Minibinder mutations at the surface of FlgA

The target is FlgA from Methylobacterium, a protein involved in forming the P-ring of the flagellar basal body.

Target sequence: MALGAACTLGLASVPAVAAEQVLPVPVATIYAGDMIKPTMLREQAYPESYRPRLPVVDSVAHAVGRIARRTLLPGETIPSTALEEAKLVTRGTPTVIVFEEHGVVITTVGQALANAAVNEAVSVRNLATGRVVQGIVQPDGHVRTGQP

Starting minibinder sequence: SEEEAMEDIKKFLRMFLPEGKRAEMVRELIRQAEEGKRRVERGEADDRVIELRLPEIHKRVRIVAENKEELLRNASFLIRMLRQLLEELEA

The predicted pose of the binder on its target:
Amino acid sequence: MALGAACTLGLASVPAVAAEQVLPVPVATIYAGDMIKPTMLREQAYPESYRPRLPVVDSVAHAVGRIARRTLLPGETIPSTALEEAKLVTRGTPTVIVFEEHGVVITTVGQALANAAVNEAVSVRNLATGRVVQGIVQPDGHVRTGQP
Amino acid sequence: SEEEAMEDIKKFLRMFLPEGKRAEMVRELIRQAEEGKRRVERGEADDRVIELRLPEIHKRVRIVAENKEELLRNASFLIRMLRQLLEELEA
């Protein structure tokens, strides 16, 4: 009686298809070069049959912190290709240079000579010696160099 | 290769250490690395890291590993490299 009568029939009849996928859309125009903030997005329900030909961003979390590559219109889904990674290293700012080889880790402070995002190469001036080294931006914003 | 790694680390240390004090600081790094290695061997220290410090220039060198055997091996490698560098600096 409790299993068949109480709740499962009502839940089974809910039209889940009508709001089954939820996708982020801008609440107002987002211009090229703007960083995506949580307040710029809202979730909008789409029927399961909504199948855009180009991939779109599927969650607010995947969009926040990225940079708009072009103008994004309010109420429209956001193509994945319309976003790019934020720069973790900014020209002229202090940056930690990390050298690691054979379990030996050496760190020092440098000054970035260009903007760079994660996994991008960047030149950094080693403030201890005045020399310029090149390295790869790490997820924590440090620059890993294999060369002095 | 190990030889390439040694040359890369030596090159980085030459750029990392101030010109007029390189030999002095390399000797201090050797002293600290040898003491750190002995402490790990005796079970008196962390099995995963040895930290060497040069407070005059606010720099650190760390020897890292996943276990004691690897840590001791990496420490021995660094000590050997530092001694070679010291000979080059004093030649």
């Amino acid at each position: 009686m409790a299993l068949g009568a109480a709740c499962t029939l009502g839940l089974a009849s809910v039209p889940a298809v009508a709001a089954e996928q939820v996708l982020p859309v801008p609440v107002a125009t987002i211009y090229a070069g703007d960083m995506i903030k949580p307040t710029m997005l809202r979730e909008q329900a789409y029927p399961e049959s909504y199948r855009p030909r180009l991939p779109v961003v599927d969650s607010v979390a995947h969009a926040v912190g990225r940079i708009a590559r072009r103008t994004l219109l309010p109420g429209e889904t956001i193509p994945s290709t319309a976003l790019e990674e934020a720069k973790l290293v900014t020209r002229g700012t202090p940056t930690v240079i990390v050298f690691e080889e054979h379990g030996v880790v050496i760190t020092t402070v440098g000054q970035a000579l260009a903007n760079a995002a994660v996994n991008e190469a960047v030149s950094v001036r080693n403030l201890a010696t005045g020399r310029v080294v090149q390295g790869i931006v790490q997820p924590d914003g440090h620059v890993r160099t294999g060369q002095p | 290769s190990e030889e390439e790694a040694m040359e890369d680390i030596k090159k980085f240390l030459r750029m990392f250490l101030p010109e007029g004090k390189r030999a002095e600081m390399v000797r201090e790094l050797i002293r600290q690395a040898e003491e750190g290695k002995r402490r790990v061997e005796r079970g008196e220290a962390d099995d995963r890291v040895i930290e060497l410090r040069l407070p005059e220039i606010h720099k650190r060198v760390r020897i890292v590993a996943e276990n004691k055997e690897e840590l001791l091996r990496n420490a021995s490698f660094l000590i050997r490299m530092l001694r070679q560098l010291l000979e080059e600096l004093e030649a």

The site centres on the target strand from Val104 to Val109, together with Phe99, Glu101, His102, Gly103, the stretch from Asn126 to Val133 and the C-terminal tail. The 91-residue binder meets it mainly with its first helix and second strand. Below, residues numbered above 91 belong to the target and the others to the binder.

Every structure and binding outcome here is computed rather than measured. Each candidate is made from the best design so far, the incumbent, and compared with it.

1. In the binder's first helix, Ala5 rests against target Glu101 and His102, and Phe16 against Thr108. Can you tell whether binding gets worse or better with A5S+F16Q? Better, the prediction says. Ser5 keeps both neighbours and hydrogen-bonds to Glu101, while Gln16 trades the Thr108 contact for a hydrogen bond to Asn126. Either new bond could explain the gain, and both mutations are carried forward.

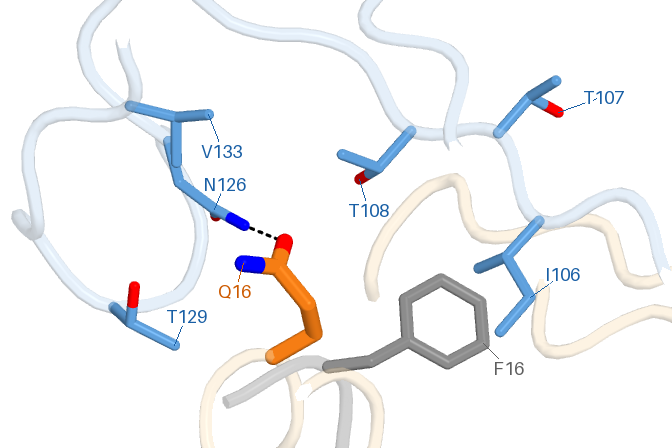
F16Q near target Thr108, Asn126 and Thr129, with the old side chain gray, the new one orange and target residues blue. The close-ups each come from a single predicted structure, whose polar contacts are dashed; the description keeps to bonds found in a majority of the models.

2. Binder Asp8, on the same helix, lies close to the similarly charged target Glu101. True or false: the D8R candidate binds less tightly than the incumbent? False; it is predicted to bind more tightly. Arg8 forms a salt bridge with Glu101, probably turning repulsion into attraction. D8R joins the incumbent.

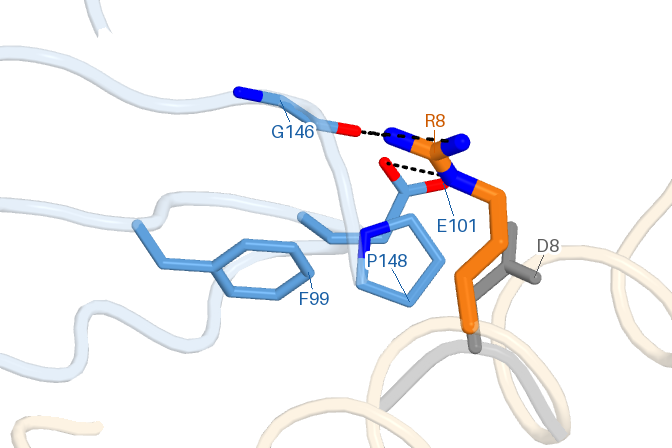
D8R with target Phe99, Glu101 and Pro148.

3. In the first helix, binder Ile9 touches Phe99, Glu101 and Val104, while Phe12 touches Phe99, Ile106, Thr145 and Pro148. Would I9Y+F12R leave the design binding any differently? Yes, far more weakly, as modelled. Tyr9 adds hydrogen bonds to the target backbone, but Arg12 retains only Phe99. A charge on this largely hydrophobic patch is a plausible cause, although the bulkier tyrosine may contribute.

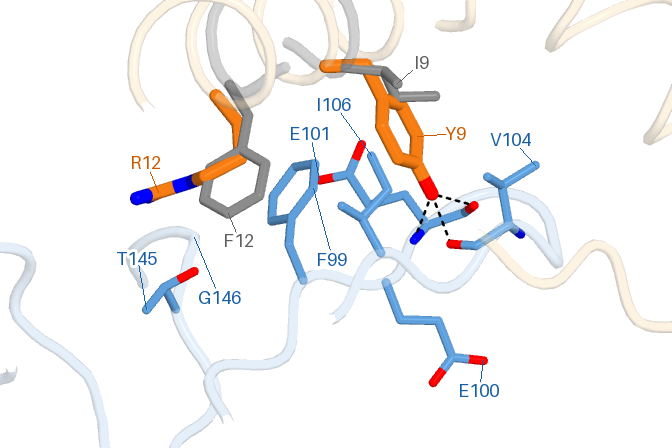
I9Y+F12R with target Phe99, Glu101, Val104 and Ile106.

4. Binder Glu2, near the start of the helix, contacts His102, and the loop residue Ile57 contacts Ala128. Does E2Q+I57L represent an improvement in binding? No, a predicted regression. Gln2 only grazes His102, whereas Leu57 stays against Ala128. The loosened histidine contact may be responsible, but the two mutations cannot be separated here.

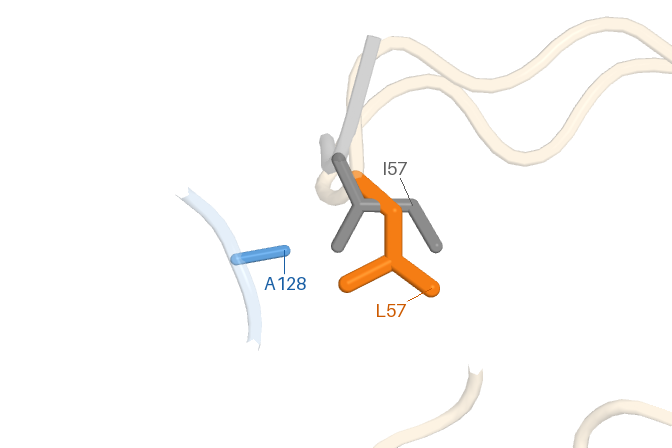
I57L beside target Ala128.

5. Val64, in the binder's second strand, shares a backbone hydrogen bond with Gly103 and lies against Gly103 and Val105. Can you say whether V64Y makes binding worse or better? Most likely neither, by the prediction. Tyr64 keeps only Val105, while binder Phe77 gains contact with Val104, perhaps offsetting the loss. The incumbent stays.

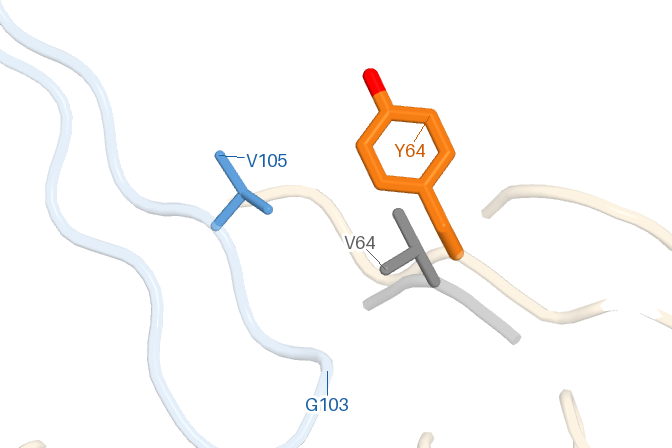
V64Y with target Gly103 and Val105.

6. The neighbouring binder residue, Ile63, scarcely reaches Gly103. True or false: the I63L candidate binds less tightly than the incumbent? False; computed binding is roughly equal. Leu63 settles against Val104, but Val64 loses its packing against Gly103 and Val105. The changes seem to cancel, and Ile63 is retained.

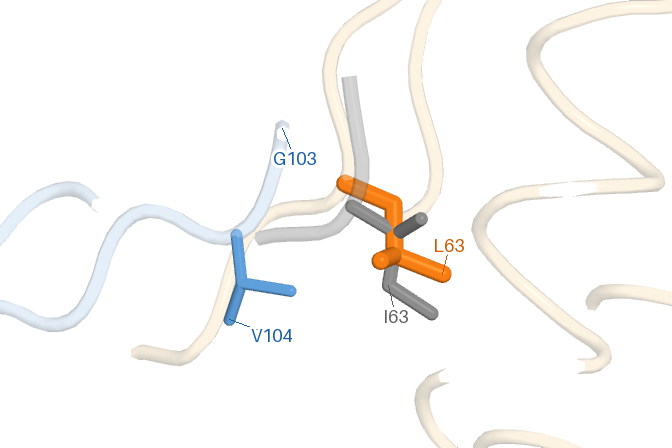
I63L with target Gly103 and Val104.

7. Binder Lys59, also in the second strand, leans on Ile106. Would K59R change how the design binds? Yes, it is expected to bind more weakly. Arg59 shifts to Thr108, and nearby Ile57 and His58 lose their respective contacts with Ala128 and Val109. The larger charged group may unsettle this end of the strand.

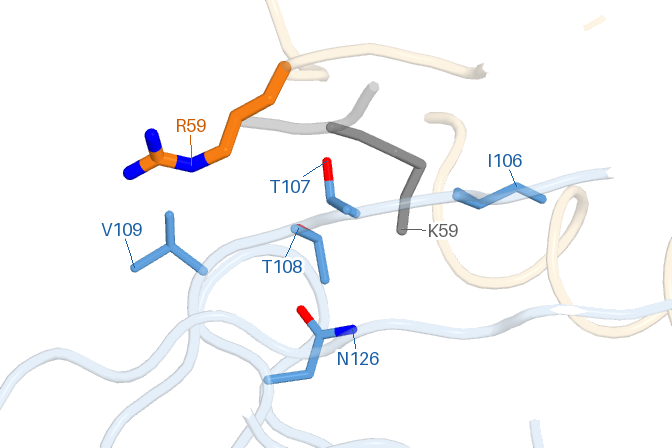
K59R with target Ile106, Thr108 and Val109.

8. Binder Ser5 hydrogen-bonds to Glu101 and touches His102, which Phe77 of the third helix also contacts. Does S5Q+F77L improve binding? No; predicted binding is neither better nor worse. Gln5 hydrogen-bonds to His102 instead, and binder Met6 gains contact with that histidine, possibly compensating for Leu77, which hardly reaches it. Neither mutation is kept.

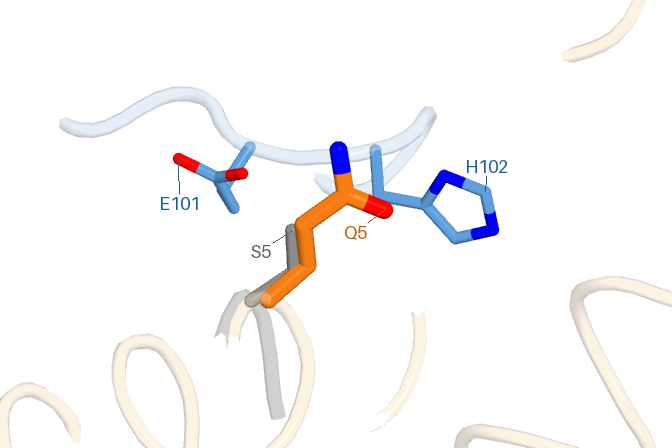
S5Q with target Glu101 and His102.

9. The ring of binder Phe12 lies against Phe99, Ile106, Thr145 and Pro148. Can you tell whether binding gets worse or better with F12L? Worse, according to the model. Leu12 no longer reaches Thr145, and the hydrogen bond from Gln16 to Asn126 disappears. Hydrophobicity alone appears insufficient, as a broad ring probably covers this patch better.

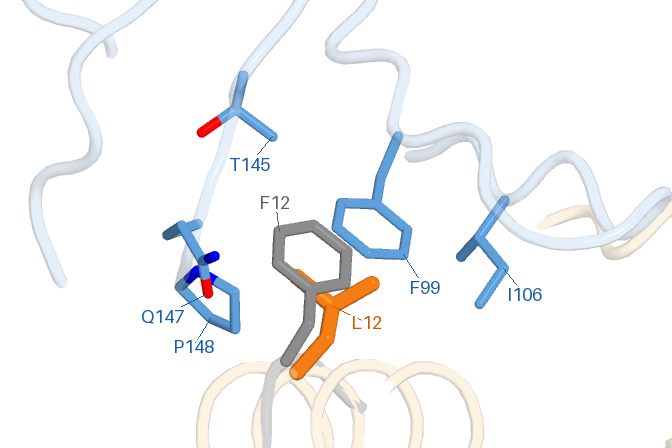
F12L with target Phe99, Ile106, Thr145 and Pro148.

10. Binder Ser5 offers its hydroxyl to Glu101, and Met15, further along the helix, rests on Arg131. True or false: the S5A+M15Q candidate binds less tightly than the incumbent? True, its predicted binding is weaker. Ala5 keeps its packing but lacks the hydrogen bond, and Gln15 merely brushes Thr129, Arg131 and Pro148. Either loss could account for the decline.

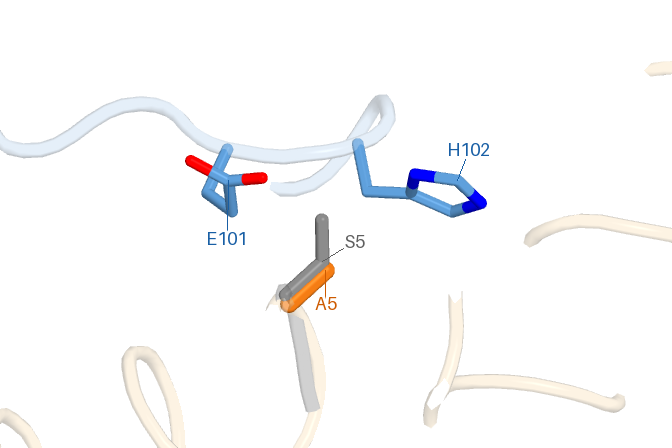
S5A with target Glu101 and His102.

11. Binder Ile57 meets Ala128 from its loop. Would I57V leave the design binding any differently? No, essentially no differently in the prediction, so the incumbent stands. Val57 still reaches Ala128, which suggests that the extra carbon of isoleucine contributes little.

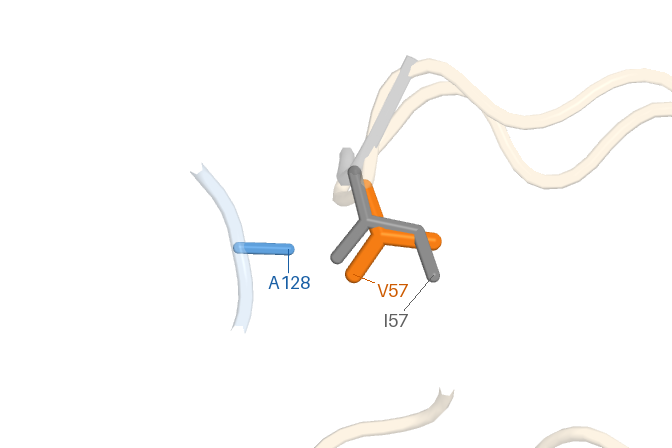
I57V beside target Ala128.

12. Val61, within the binder's second strand, sits against Ile106. Does V61Y represent an improvement in binding? No, a large predicted regression. Tyr61 still touches Ile106, but the first helix loses the contacts of Ser5 with His102, Phe12 with Thr145 and Gln16 with Asn126. The ring is probably too large for the space and displaces the helix.

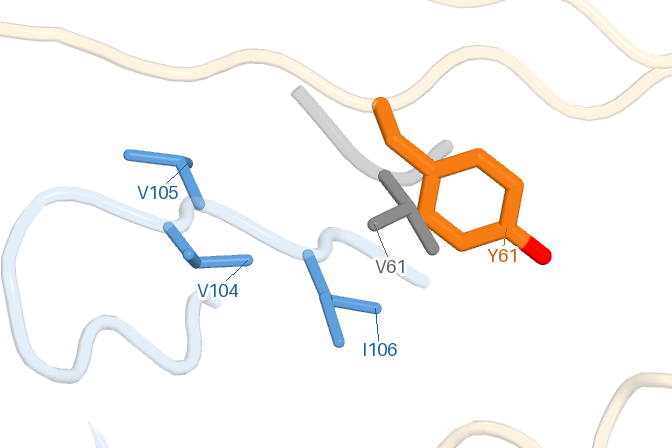
V61Y with target Val104, Val105 and Ile106.

13. Binder Ile9 contacts Phe99, Glu101 and Val104, and Ile57 contacts Ala128. Can you say whether I9V+I57M makes binding worse or better? Most likely neither, as computed. Val9 loses Phe99, Met57 has no stable partner, and Gln16 moves its hydrogen bond to Thr108. New contacts of binder Leu13 with Ile106 and Met15 with Thr129 may compensate. The incumbent is unchanged.

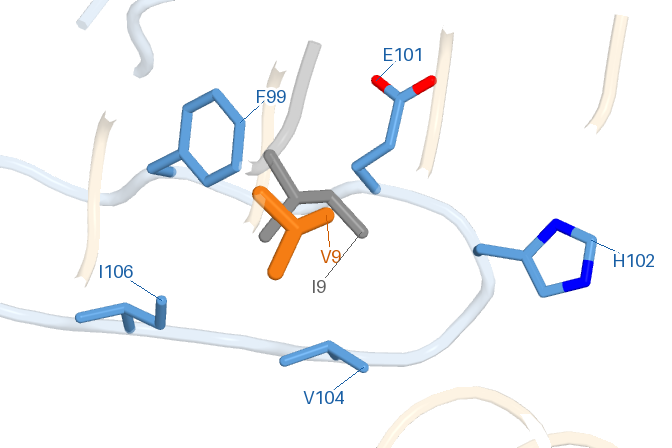
I9V with target Phe99, Glu101 and Val104.

14. Lys11, in the binder's first helix, touches Pro148, while Val64 meets Gly103 and Val105. True or false: the K11M+V64L candidate binds less tightly than the incumbent? False; modelled binding is roughly equal. Met11 still touches Pro148, and Leu64 keeps Val105 and the backbone bond to Gly103. So similar an interface probably explains the tie, and neither mutation is adopted.

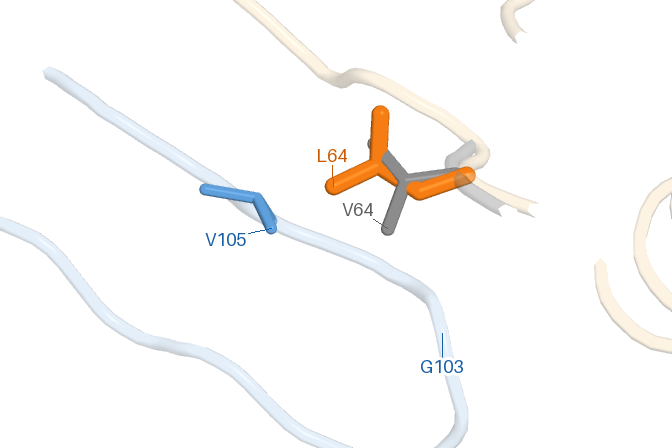
V64L with target Gly103 and Val105.

15. Binder Lys59 lays its side chain against Ile106. Would K59L change how the design binds? Yes, it is predicted to bind more strongly. Leu59 only skims Ile106, Thr107 and Thr108, so its own contacts do not explain the gain. Elsewhere, binder Leu13 meets Ile106 and Glu19 forms a salt bridge with Arg131. Since arginine fares worse here, shedding a positive charge beside this uncharged strand may help. K59L is carried forward.

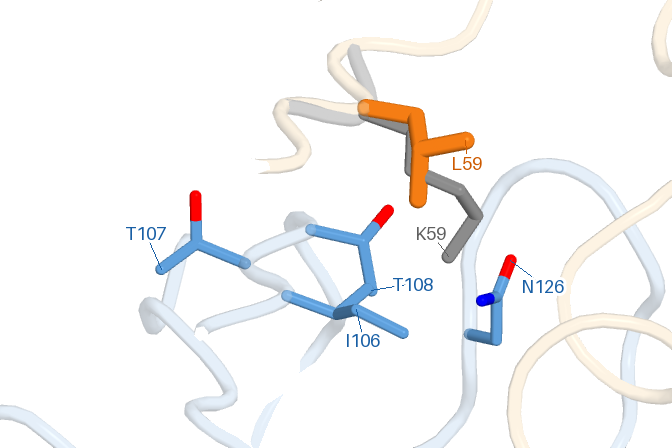
K59L with target Ile106, Thr107 and Thr108.

16. In the new incumbent, Ser5 hydrogen-bonds to Glu101, and Phe12 covers Phe99, Ile106 and Thr145. Does S5N+F12L improve binding? No, the prediction is a regression. Asn5 lacks the hydrogen bond, Leu12 exchanges Thr145 for Pro148, and the Glu19 salt bridge is lost. F12L is unfavorable on its own in candidate 9, so it probably bears some of the blame; the share of S5N is unknown.

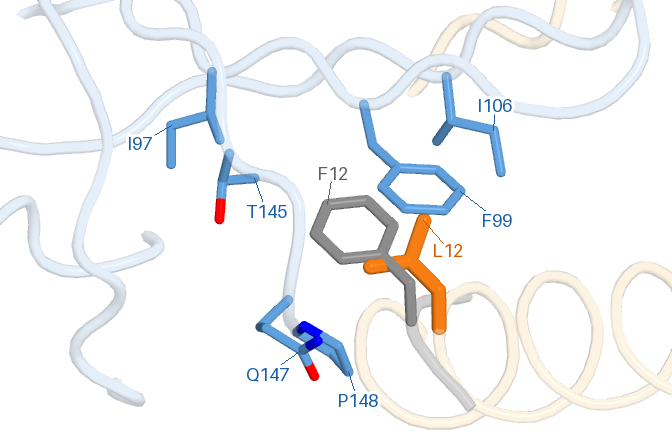
F12L with target Ile97, Phe99, Ile106 and Thr145.

17. Binder Phe12 lies on Phe99, Ile106 and Thr145, while Leu17, in the loop after the helix, just grazes Thr129. Can you tell whether binding gets worse or better with F12Y+L17A? Most likely neither, the model indicates. Tyr12 keeps those partners and adds Pro148, Ala17 remains marginal, and the Glu19 salt bridge is lost. The retained aromatic ring probably preserves the fit. The incumbent stays.

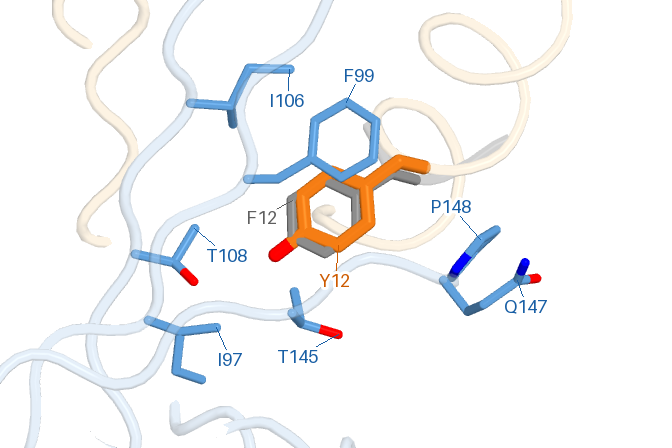
F12Y with target Phe99, Ile106, Thr145 and Pro148.

The best design overall is candidate 15, which carries A5S+D8R+F16Q+K59L and is predicted to bind far better than the start, with a confidently modelled interface.

Final sequence: SEEESMERIKKFLRMQLPEGKRAEMVRELIRQAEEGKRRVERGEADDRVIELRLPEIHLRVRIVAENKEELLRNASFLIRMLRQLLEELEA

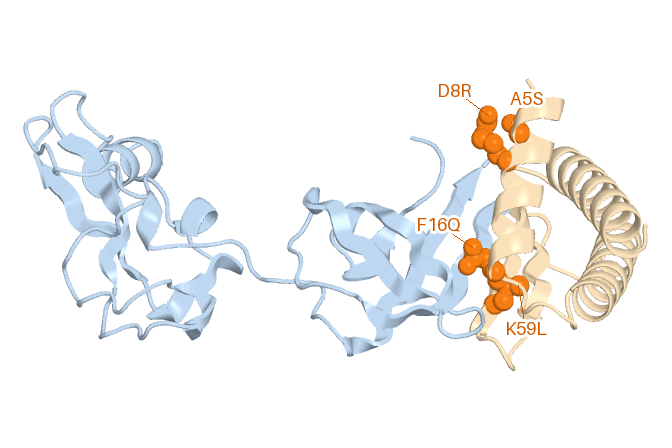
The final complex, with the target pale blue, the binder pale orange and the side chains that differ from the start as orange spheres.

The predictions favor a binder that pairs a strand with the target's and covers the adjoining hydrophobic patch with a helix. Binder Arg60, Arg62 and Val64 make backbone hydrogen bonds to target Thr107, Val105 and Gly103. Over Phe99, Val104 and Ile106, the preferred side chains are an aromatic ring at binder position 12, a compact valine at 61 and an aliphatic residue at 9. At 59, leucine is preferred to lysine or arginine.

Around that core, the models favor polar partners, most clearly arginine at position 8 for target Glu101. Serine at 5 for Glu101 and glutamine at 16 for Asn126 are supported as a pair. Positions 63 and 64 tolerate the replacements tried, and 57 accepts valine. The predictions argue against an acidic residue at 8, leucine at 12, a positive charge at 59, a bulky ring at 61, and the combinations I9Y+F12R, E2Q+I57L and S5A+M15Q.